Shaping a nanobody against an archaeal MobA-like domain

We start with a nanobody that rests against a patch of helices and loops on its target, a MobA-like NTP transferase domain-containing protein from Archaea. Every structure and binding effect we discuss comes from computation, and none has been measured at the bench.

Here is the target sequence: MYTALILAGGLSSRMGQDKAFMHGGVPRLAKELRQSGCTKIVVLCGSEERAELFDEECWPDPEDADCLAEVIRWAINKLEGVIQFVPCDAFLVSSKFFTEMSIGVPLDGEGRRQPLLARIEKKGDIIHSNRIETMFQNIPSVKLPQILHEIKNFNDLNDFNQL

And here is the starting nanobody, numbered sequentially along its chain: QVQLVESGGGLVQAGGSLRLSCAASGFTFSSGWMHWYRQAPGKEREWVAAIHLKFGVTHYADSVKGRFTISRDNAKNTVYLQMNSLKPEDTAVYYCNVYPKRGEVGDDDYWGQGTQVTVSS

Modelled complex:
């Protein structure tokens, strides 16, 4: 049982294309999450205008947030229990990933930590930082060797560190 | 019962054009996303394009951007894929896929059975 935070805000779109709606988009991710026993889905949609494009509960960014890290900390404080993060450009992630995932930061096929796919339980383990990697540095790594191909490097942080 | 029926496929020479249709029944276009996917023999299914049924917002895979156009006619409950400047690598079975508004016809997505497109060199 867990709540999913789908990260679809900020500058997720470039050149008139919005990754939240490509490759099945957020609707595909929501289906995969529900198939894995997710009990609540919230989309961090960035702006109120974009919320109408999603068929899920949406939280626009707080007015004074300057980066994704601030949005994430704000959103976590409004939730209870286990939280699964999912970037909207996780085009290959399936219900198998969410079923096998545990508390931690998953490693991709190159051994890199993917904090935007983390699952957390204790809010106090999140470091107060505006750098996503630093926020999650105290959370242990998780290896998922049979599904590494689903865990793609999502670290174009220019798309997510700028609001 | 939700049903999606693709049509308009066929054999065409490279550089040619085809227009695919996806006719929907069992629900009314109100909100949600329609997608085109394709699958070539021996390859994984590939996403091609998406359109929001209410607002008409569109997105395309890099491999087809500028050549393919997705559109809708909500009065006919139909989505189209206009495919121009076709290449042999566009050869595939093309499928439409819909995510209706959640709760309208359940919480699932639906697929058509596909239409074959063959582009000869």
């Amino acid at each position: 049982m867990y709540t999913a935070l789908i990260l679809a805000g900020g500058l997720s779109s470039r050149m008139g294309q919005d990754k939240a709606f490509m490759h099945g988009g957020v609707p595909r991710l929501a289906k995969e999450l529900r198939q894995s026993g997710c009990t609540k889905i919230v989309v961090l949609c960035g702006s109120e205008e974009r919320a109408e494009l999603f068929d899920e509960e949406c939280w626009p960014d707080p007015e004074d947030a300057d980066c994704l890290a601030e949005v994430i900390r704000w959103a976590i404080n409004k939730l209870e229990g286990v939280i699964q993060f999912v970037p909207c450009d996780a085009f290959l992630v399936s219900s198998k990933f969410f079923t096998e995932m545990s508390i931690g930061v998953p490693l991709d096929g190159e051994g890199r930590r993917q904090p935007l796919l983390a699952r957390i339980e204790k809010k106090g383990d999140i470091i107060h930082s505006n750098r996503i990697e630093t926020m999650f540095q105290n959370i242990p790594s998780v290896k998922l060797p049979q599904i590494l191909h689903e865990i793609k490097n999502f670290n174009d942080l220019n798309d997510f560190n700028q609001l | 019962q939700v049903q999606l029926v693709e049509s308009g496929g066929g054999l065409v020479q490279a550089g040619g054009s085809l227009r695919l249709s996806c006719a929907a029944s069992g629900f009314t276009f109100s909100s949600g996303w329609m997608h085109w996917y394709r699958q070539a023999p021996g390859k994984e299914r590939e996403w091609v394009a998406a359109i929001h049924l209410k607002f008409g917002v569109t997105h395309y895979a890099d491999s087809v951007k500028g050549r393919f156009t997705i559109s809708r006619d909500n009065a006919k409950n139909t989505v189209y894929l206009q495919m121009n400047s076709l290449k042999p690598e566009d050869t595939a079975v093309y499928y439409c896929n819909v995510y209706p508004k959640r709760g309208e016809v359940g919480d699932d997505d639906y697929w058509g059975q596909g239409t074959q497109v063959t582009v000869s060199s």

In CDR1, the binder's W33 lies against the target's F21 and hydrogen bonds to the backbone of L53, while H35 meets G24. From CDR2, H52 and F55 gather around the target's L53, and H59 covers Q17, D18, F21 and M22. The framework joins in, with W47 against the target's M22 and H23, and Y60 and K65 at Q17. CDR3 faces a positively charged helix: Y99 rests on the target's P27 and R28, R102 on R34, and D108 and D109 form salt bridges with K31.

Each trial makes a mutation in the binder and compares the result with the parent sequence, meaning the best design up to that point.

We begin with F55Y, in CDR2, where the phenylalanine lies against the target's E52 and L53. Introduced into the parent sequence, the mutation produces no appreciable change in predicted binding, so we keep F55. The tyrosine holds the same packing and adds a hydrogen bond to E52. That bond may simply replace the ones both groups would otherwise make with water.

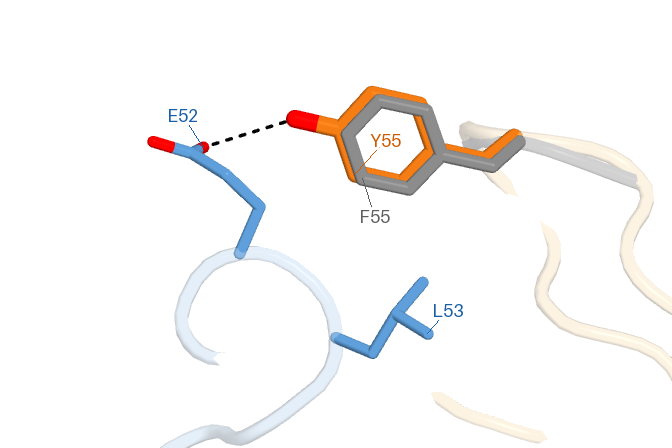
F55Y beside the target's E52 and L53, with the old side chain in gray, the new one in orange and target residues in blue. Each close-up shows one of several predicted models, with close polar atoms joined by dashes; a bond that most other predictions lack is treated as absent in the text.

Next comes Y99P, in CDR3, where the tyrosine rests on the target's P27 and R28. Versus the parent sequence, this variant is probably a much weaker binder. It has no reliable modelled placement on the target. Proline lacks the broad aromatic face and also constrains the backbone, and either could matter.

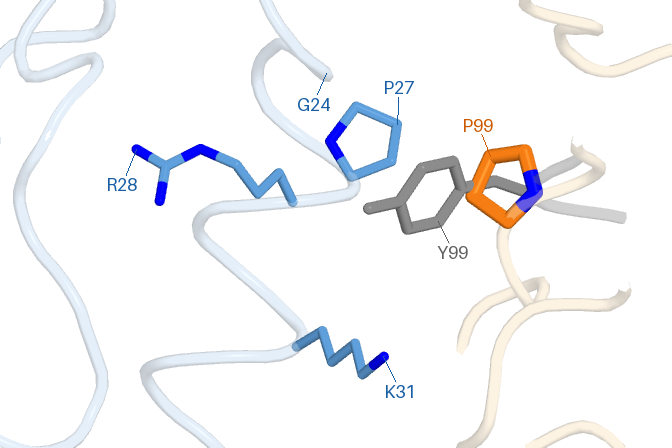
Y99P with the target's G24, P27, R28 and K31.

Y99E replaces that same ring, next to the target's P27 and R28, with an acidic side chain. Once it is made, the predicted interaction is severely undermined. Again the binding geometry is uncertain. A negative charge seems a natural partner for R28, but it apparently cannot stand in for the ring's packing.

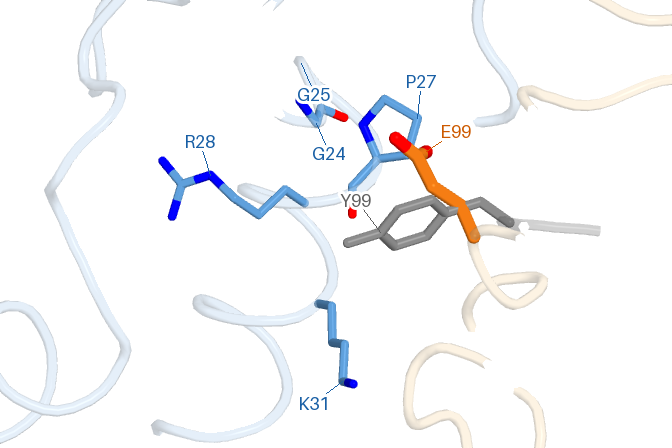
Y99E laid onto the earlier design's pose, near the target's G24, G25, P27, R28 and K31.

Y99S trades the tyrosine over the target's P27 and R28 for a small residue that still has a hydroxyl. The mutation produces a large loss in predicted binding. Serine makes no consistent contact with the target, and although the binder's K65 gains a hydrogen bond to the backbone of M15, D108 loses its salt bridge to K31. Serine is probably too small to fill the space. Y99 stays.

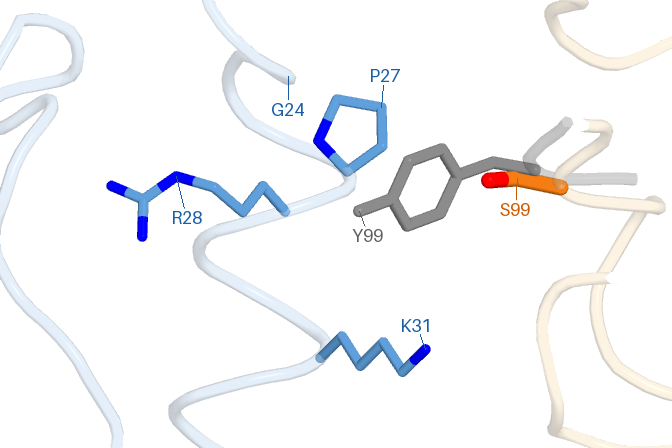
Y99S with the target's G24, P27, R28 and K31.

Further along CDR3, D108T changes one of the aspartates paired with the target's K31. Versus the parent sequence, the variant is probably the stronger binder, and we carry it forward. The threonine hardly reaches K31, but the binder's Y99 now packs against that lysine. Perhaps D109 already supplies the charge partner it needs, and removing the neighboring acid eases repulsion in the loop and lets the ring settle closer.

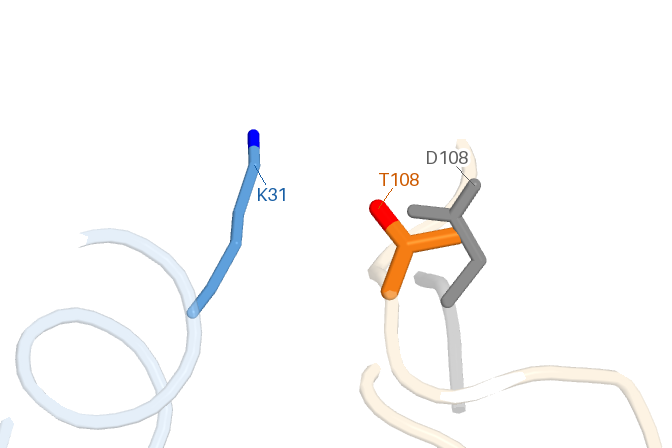
D108T beside the target's K31.

Back in CDR2, we try V57R, at a valine that only grazes the target's L53. With this mutation, the modelled interaction is greatly weakened, so the valine remains. The arginine does pack against L53, which means the contacts alone do not explain the loss. A bulky, charged group may be a poor fit beside this leucine.

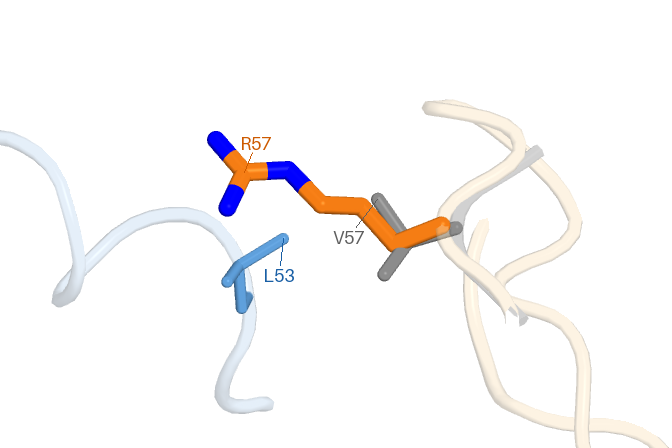
V57R beside the target's L53.

Now take R102V, in CDR3. The arginine packs against the target's R34, bringing like charges close, while it also forms a salt bridge with E56 and hydrogen bonds with D55. Introduced into the parent sequence, the mutation produces a large loss in computed binding. Valine packs on D55 and keeps the hydrogen bond from its own backbone, but no longer engages R34 or E56. Elsewhere, the binder's Y37 gains a hydrogen bond to the backbone of G24, and H59 loses touch with M22. A short, neutral side chain may lack the reach or charge this spot needs.

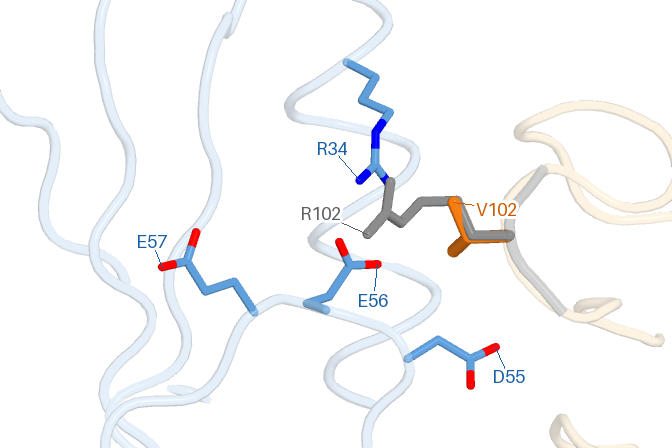
R102V among the target's R34, D55, E56 and E57.

R102K alters the same arginine, with its contacts to the target's R34, D55 and E56. This variant is probably a stronger binder than the parent sequence, and it becomes the new parent, with D108T retained. Lysine packs against R34 without the close approach of like charges, and gives up the bonds to D55 and E56. So the salt bridge looks dispensable. Taken with the valine, this suggests that what counts is a long side chain reaching R34, perhaps helped by a positive charge in the vicinity of the target's acidic loop.

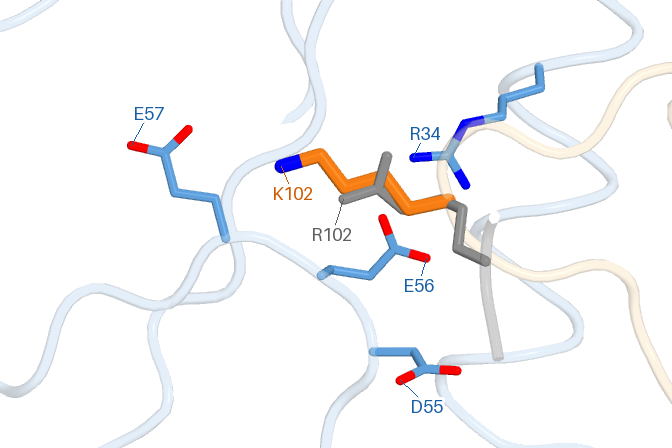
R102K among the target's R34, D55, E56 and E57.

We turn to Y99F, at a tyrosine that by now lies against the target's G24, P27, R28 and K31. Once the mutation is made, the predicted interaction is preserved at about the parent's level, and we keep the tyrosine. Phenylalanine makes the same contacts, which suggests that the ring does the work and the hydroxyl adds little.

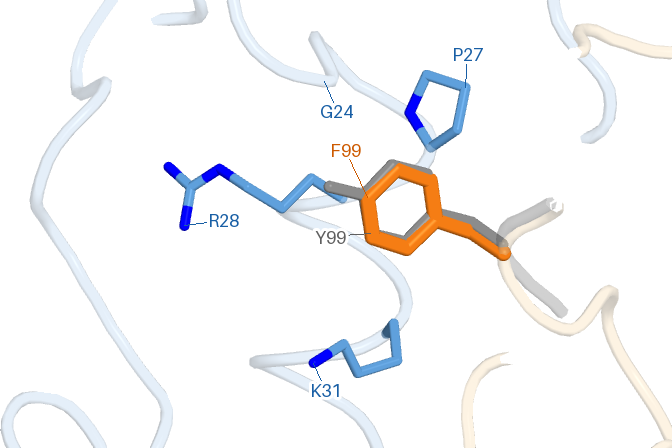
Y99F with the target's G24, P27, R28 and K31.

D109K reverses the charge of the CDR3 aspartate that packs against the target's K31 and forms a salt bridge with it. The mutation produces a large loss in predicted binding, and no dependable binding geometry emerges. The likely reason is that it removes K31's remaining salt bridge partner and brings another positive charge to an already basic helix.

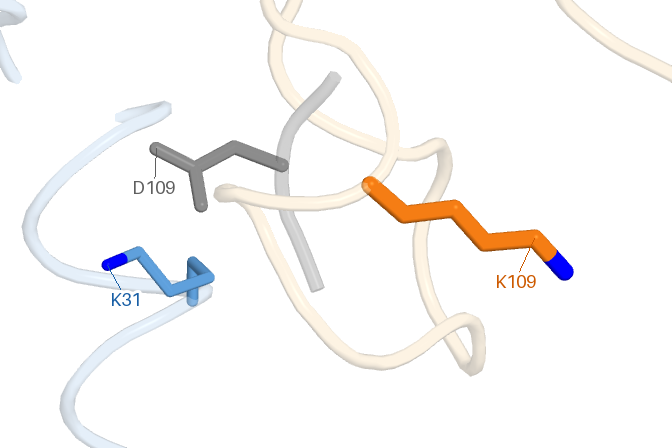
D109K laid onto the earlier design's pose, beside the target's K31.

With Y99D, an aspartate replaces the ring that spans the target's G24, P27, R28 and K31. Versus the parent sequence, this is probably a far weaker binder. Its position on the target is unresolved. As with glutamate, charge seems no substitute for a flat surface that can lie across a proline and the hydrocarbon stretches of arginine and lysine.

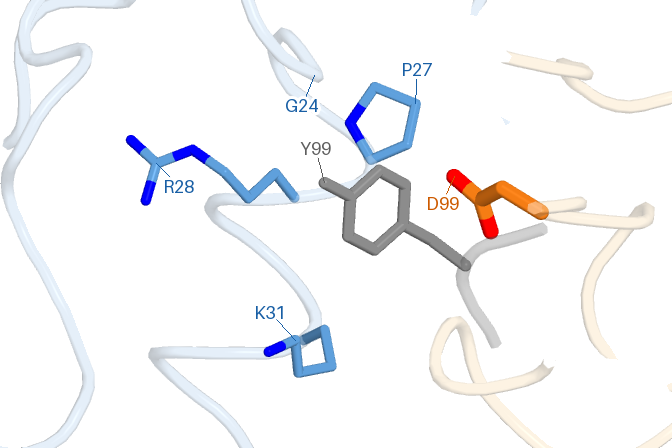
Y99D laid onto the earlier design's pose, near the target's G24, P27, R28 and K31.

K101N changes a CDR3 lysine that only brushes the target's D55. Once it is made, the predicted interaction is badly undermined. The variant cannot be placed with confidence, and so slight an original contact does not account for that. The lysine might support the shape of the loop or attract the target's acidic residues from a distance.

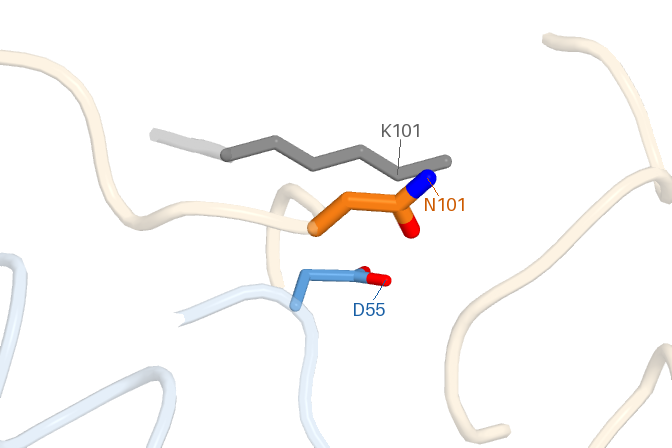
K101N near the target's D55.

D109Y puts an aromatic ring in place of the aspartate paired with the target's K31. Introduced into the parent sequence, it produces a large loss in modelled binding. Here too, the structure of the complex is uncertain. Since a neutral replacement fares poorly just as a positive one does, the missing salt bridge is the simplest shared explanation, though extra bulk could contribute. D109 stays.

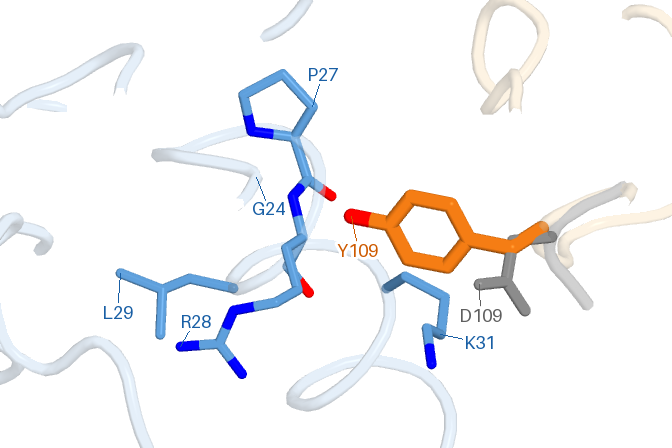
D109Y laid onto the earlier design's pose, near the target's G24, P27, R28, L29 and K31.

Nearby in CDR3 is D107L, at an aspartate whose contact with the target is a hydrogen bond from its own backbone to Q35. Versus the parent sequence, the variant is probably the stronger binder, and the mutation joins D108T and R102K. Leucine keeps the backbone bond and adds packing against R34 and Q35. It plausibly gains by covering the nonpolar parts of those long side chains.

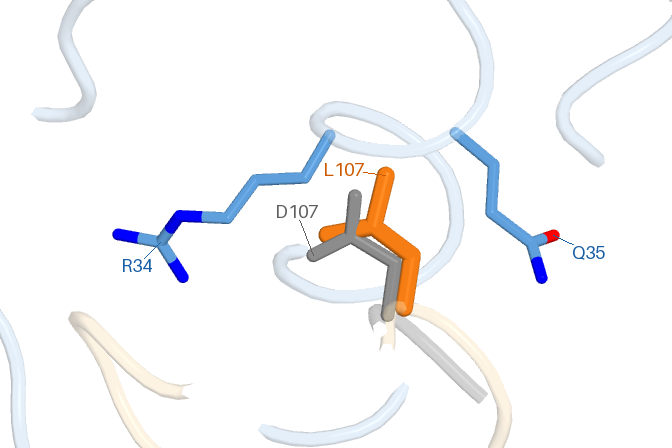
D107L beside the target's R34 and Q35.

In CDR1, W33Y changes the tryptophan that packs against the target's F21 and P27 and hydrogen bonds to the backbone of L53. Once it is made, the predicted interaction is greatly weakened, so we keep W33. Tyrosine still meets F21, but loses both P27 and the hydrogen bond. The larger indole, with its ring NH, appears to span this site in a way tyrosine cannot.

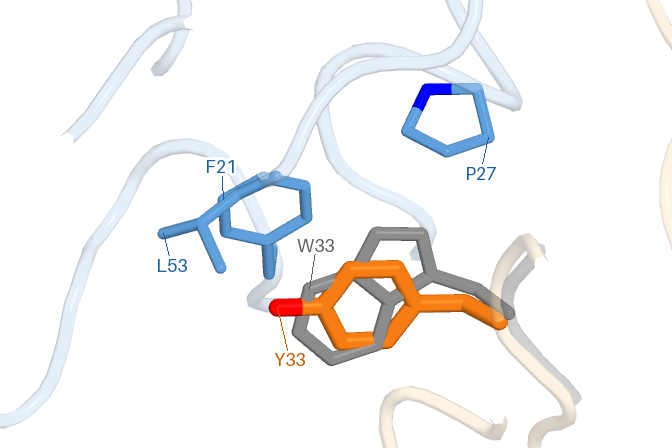
W33Y with the target's F21, P27 and L53.

The best design overall is therefore D107L+D108T+R102K, with all its changes in CDR3. It is predicted to bind far better than the starting nanobody, and its interface is modelled with confidence.

Here is its sequence: QVQLVESGGGLVQAGGSLRLSCAASGFTFSSGWMHWYRQAPGKEREWVAAIHLKFGVTHYADSVKGRFTISRDNAKNTVYLQMNSLKPEDTAVYYCNVYPKKGEVGLTDYWGQGTQVTVSS

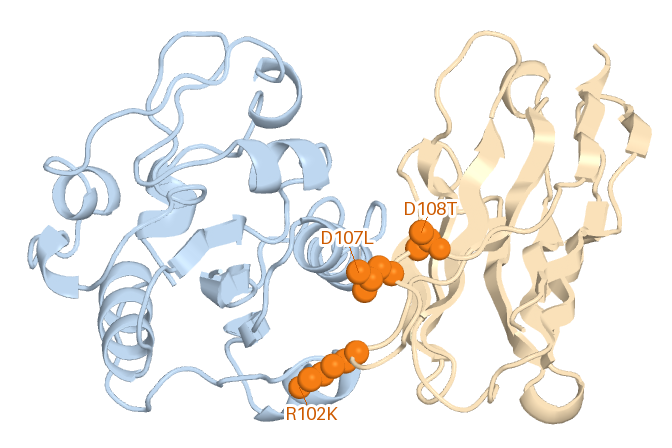
The whole final complex, with the target in pale blue, the binder in pale orange and the side chains that differ from the start as orange spheres.

So what does this target want? The predictions favor an aromatic core, with tryptophan at binder position 33 reaching the target's F21, P27 and L53, and tyrosine or phenylalanine at 99 lying across G24, P27, R28 and K31. Either of those rings also serves at 55, against E52 and L53. The binder's H35, W47, H52, H59, Y60 and K65 complete the modelled interface, although no trial tests them.

Along the target's basic helix, the predictions favor aspartate at binder position 109 to pair with K31, neutral threonine at 108, hydrophobic leucine at 107 against R34 and Q35, and lysine at 102 to reach R34. They argue against proline, small or acidic residues at 99, tyrosine at 33, valine at 102, and lysine or tyrosine at 109. They also favor keeping V57 and K101 over the arginine and asparagine tried there, even though both residues hardly touch the target.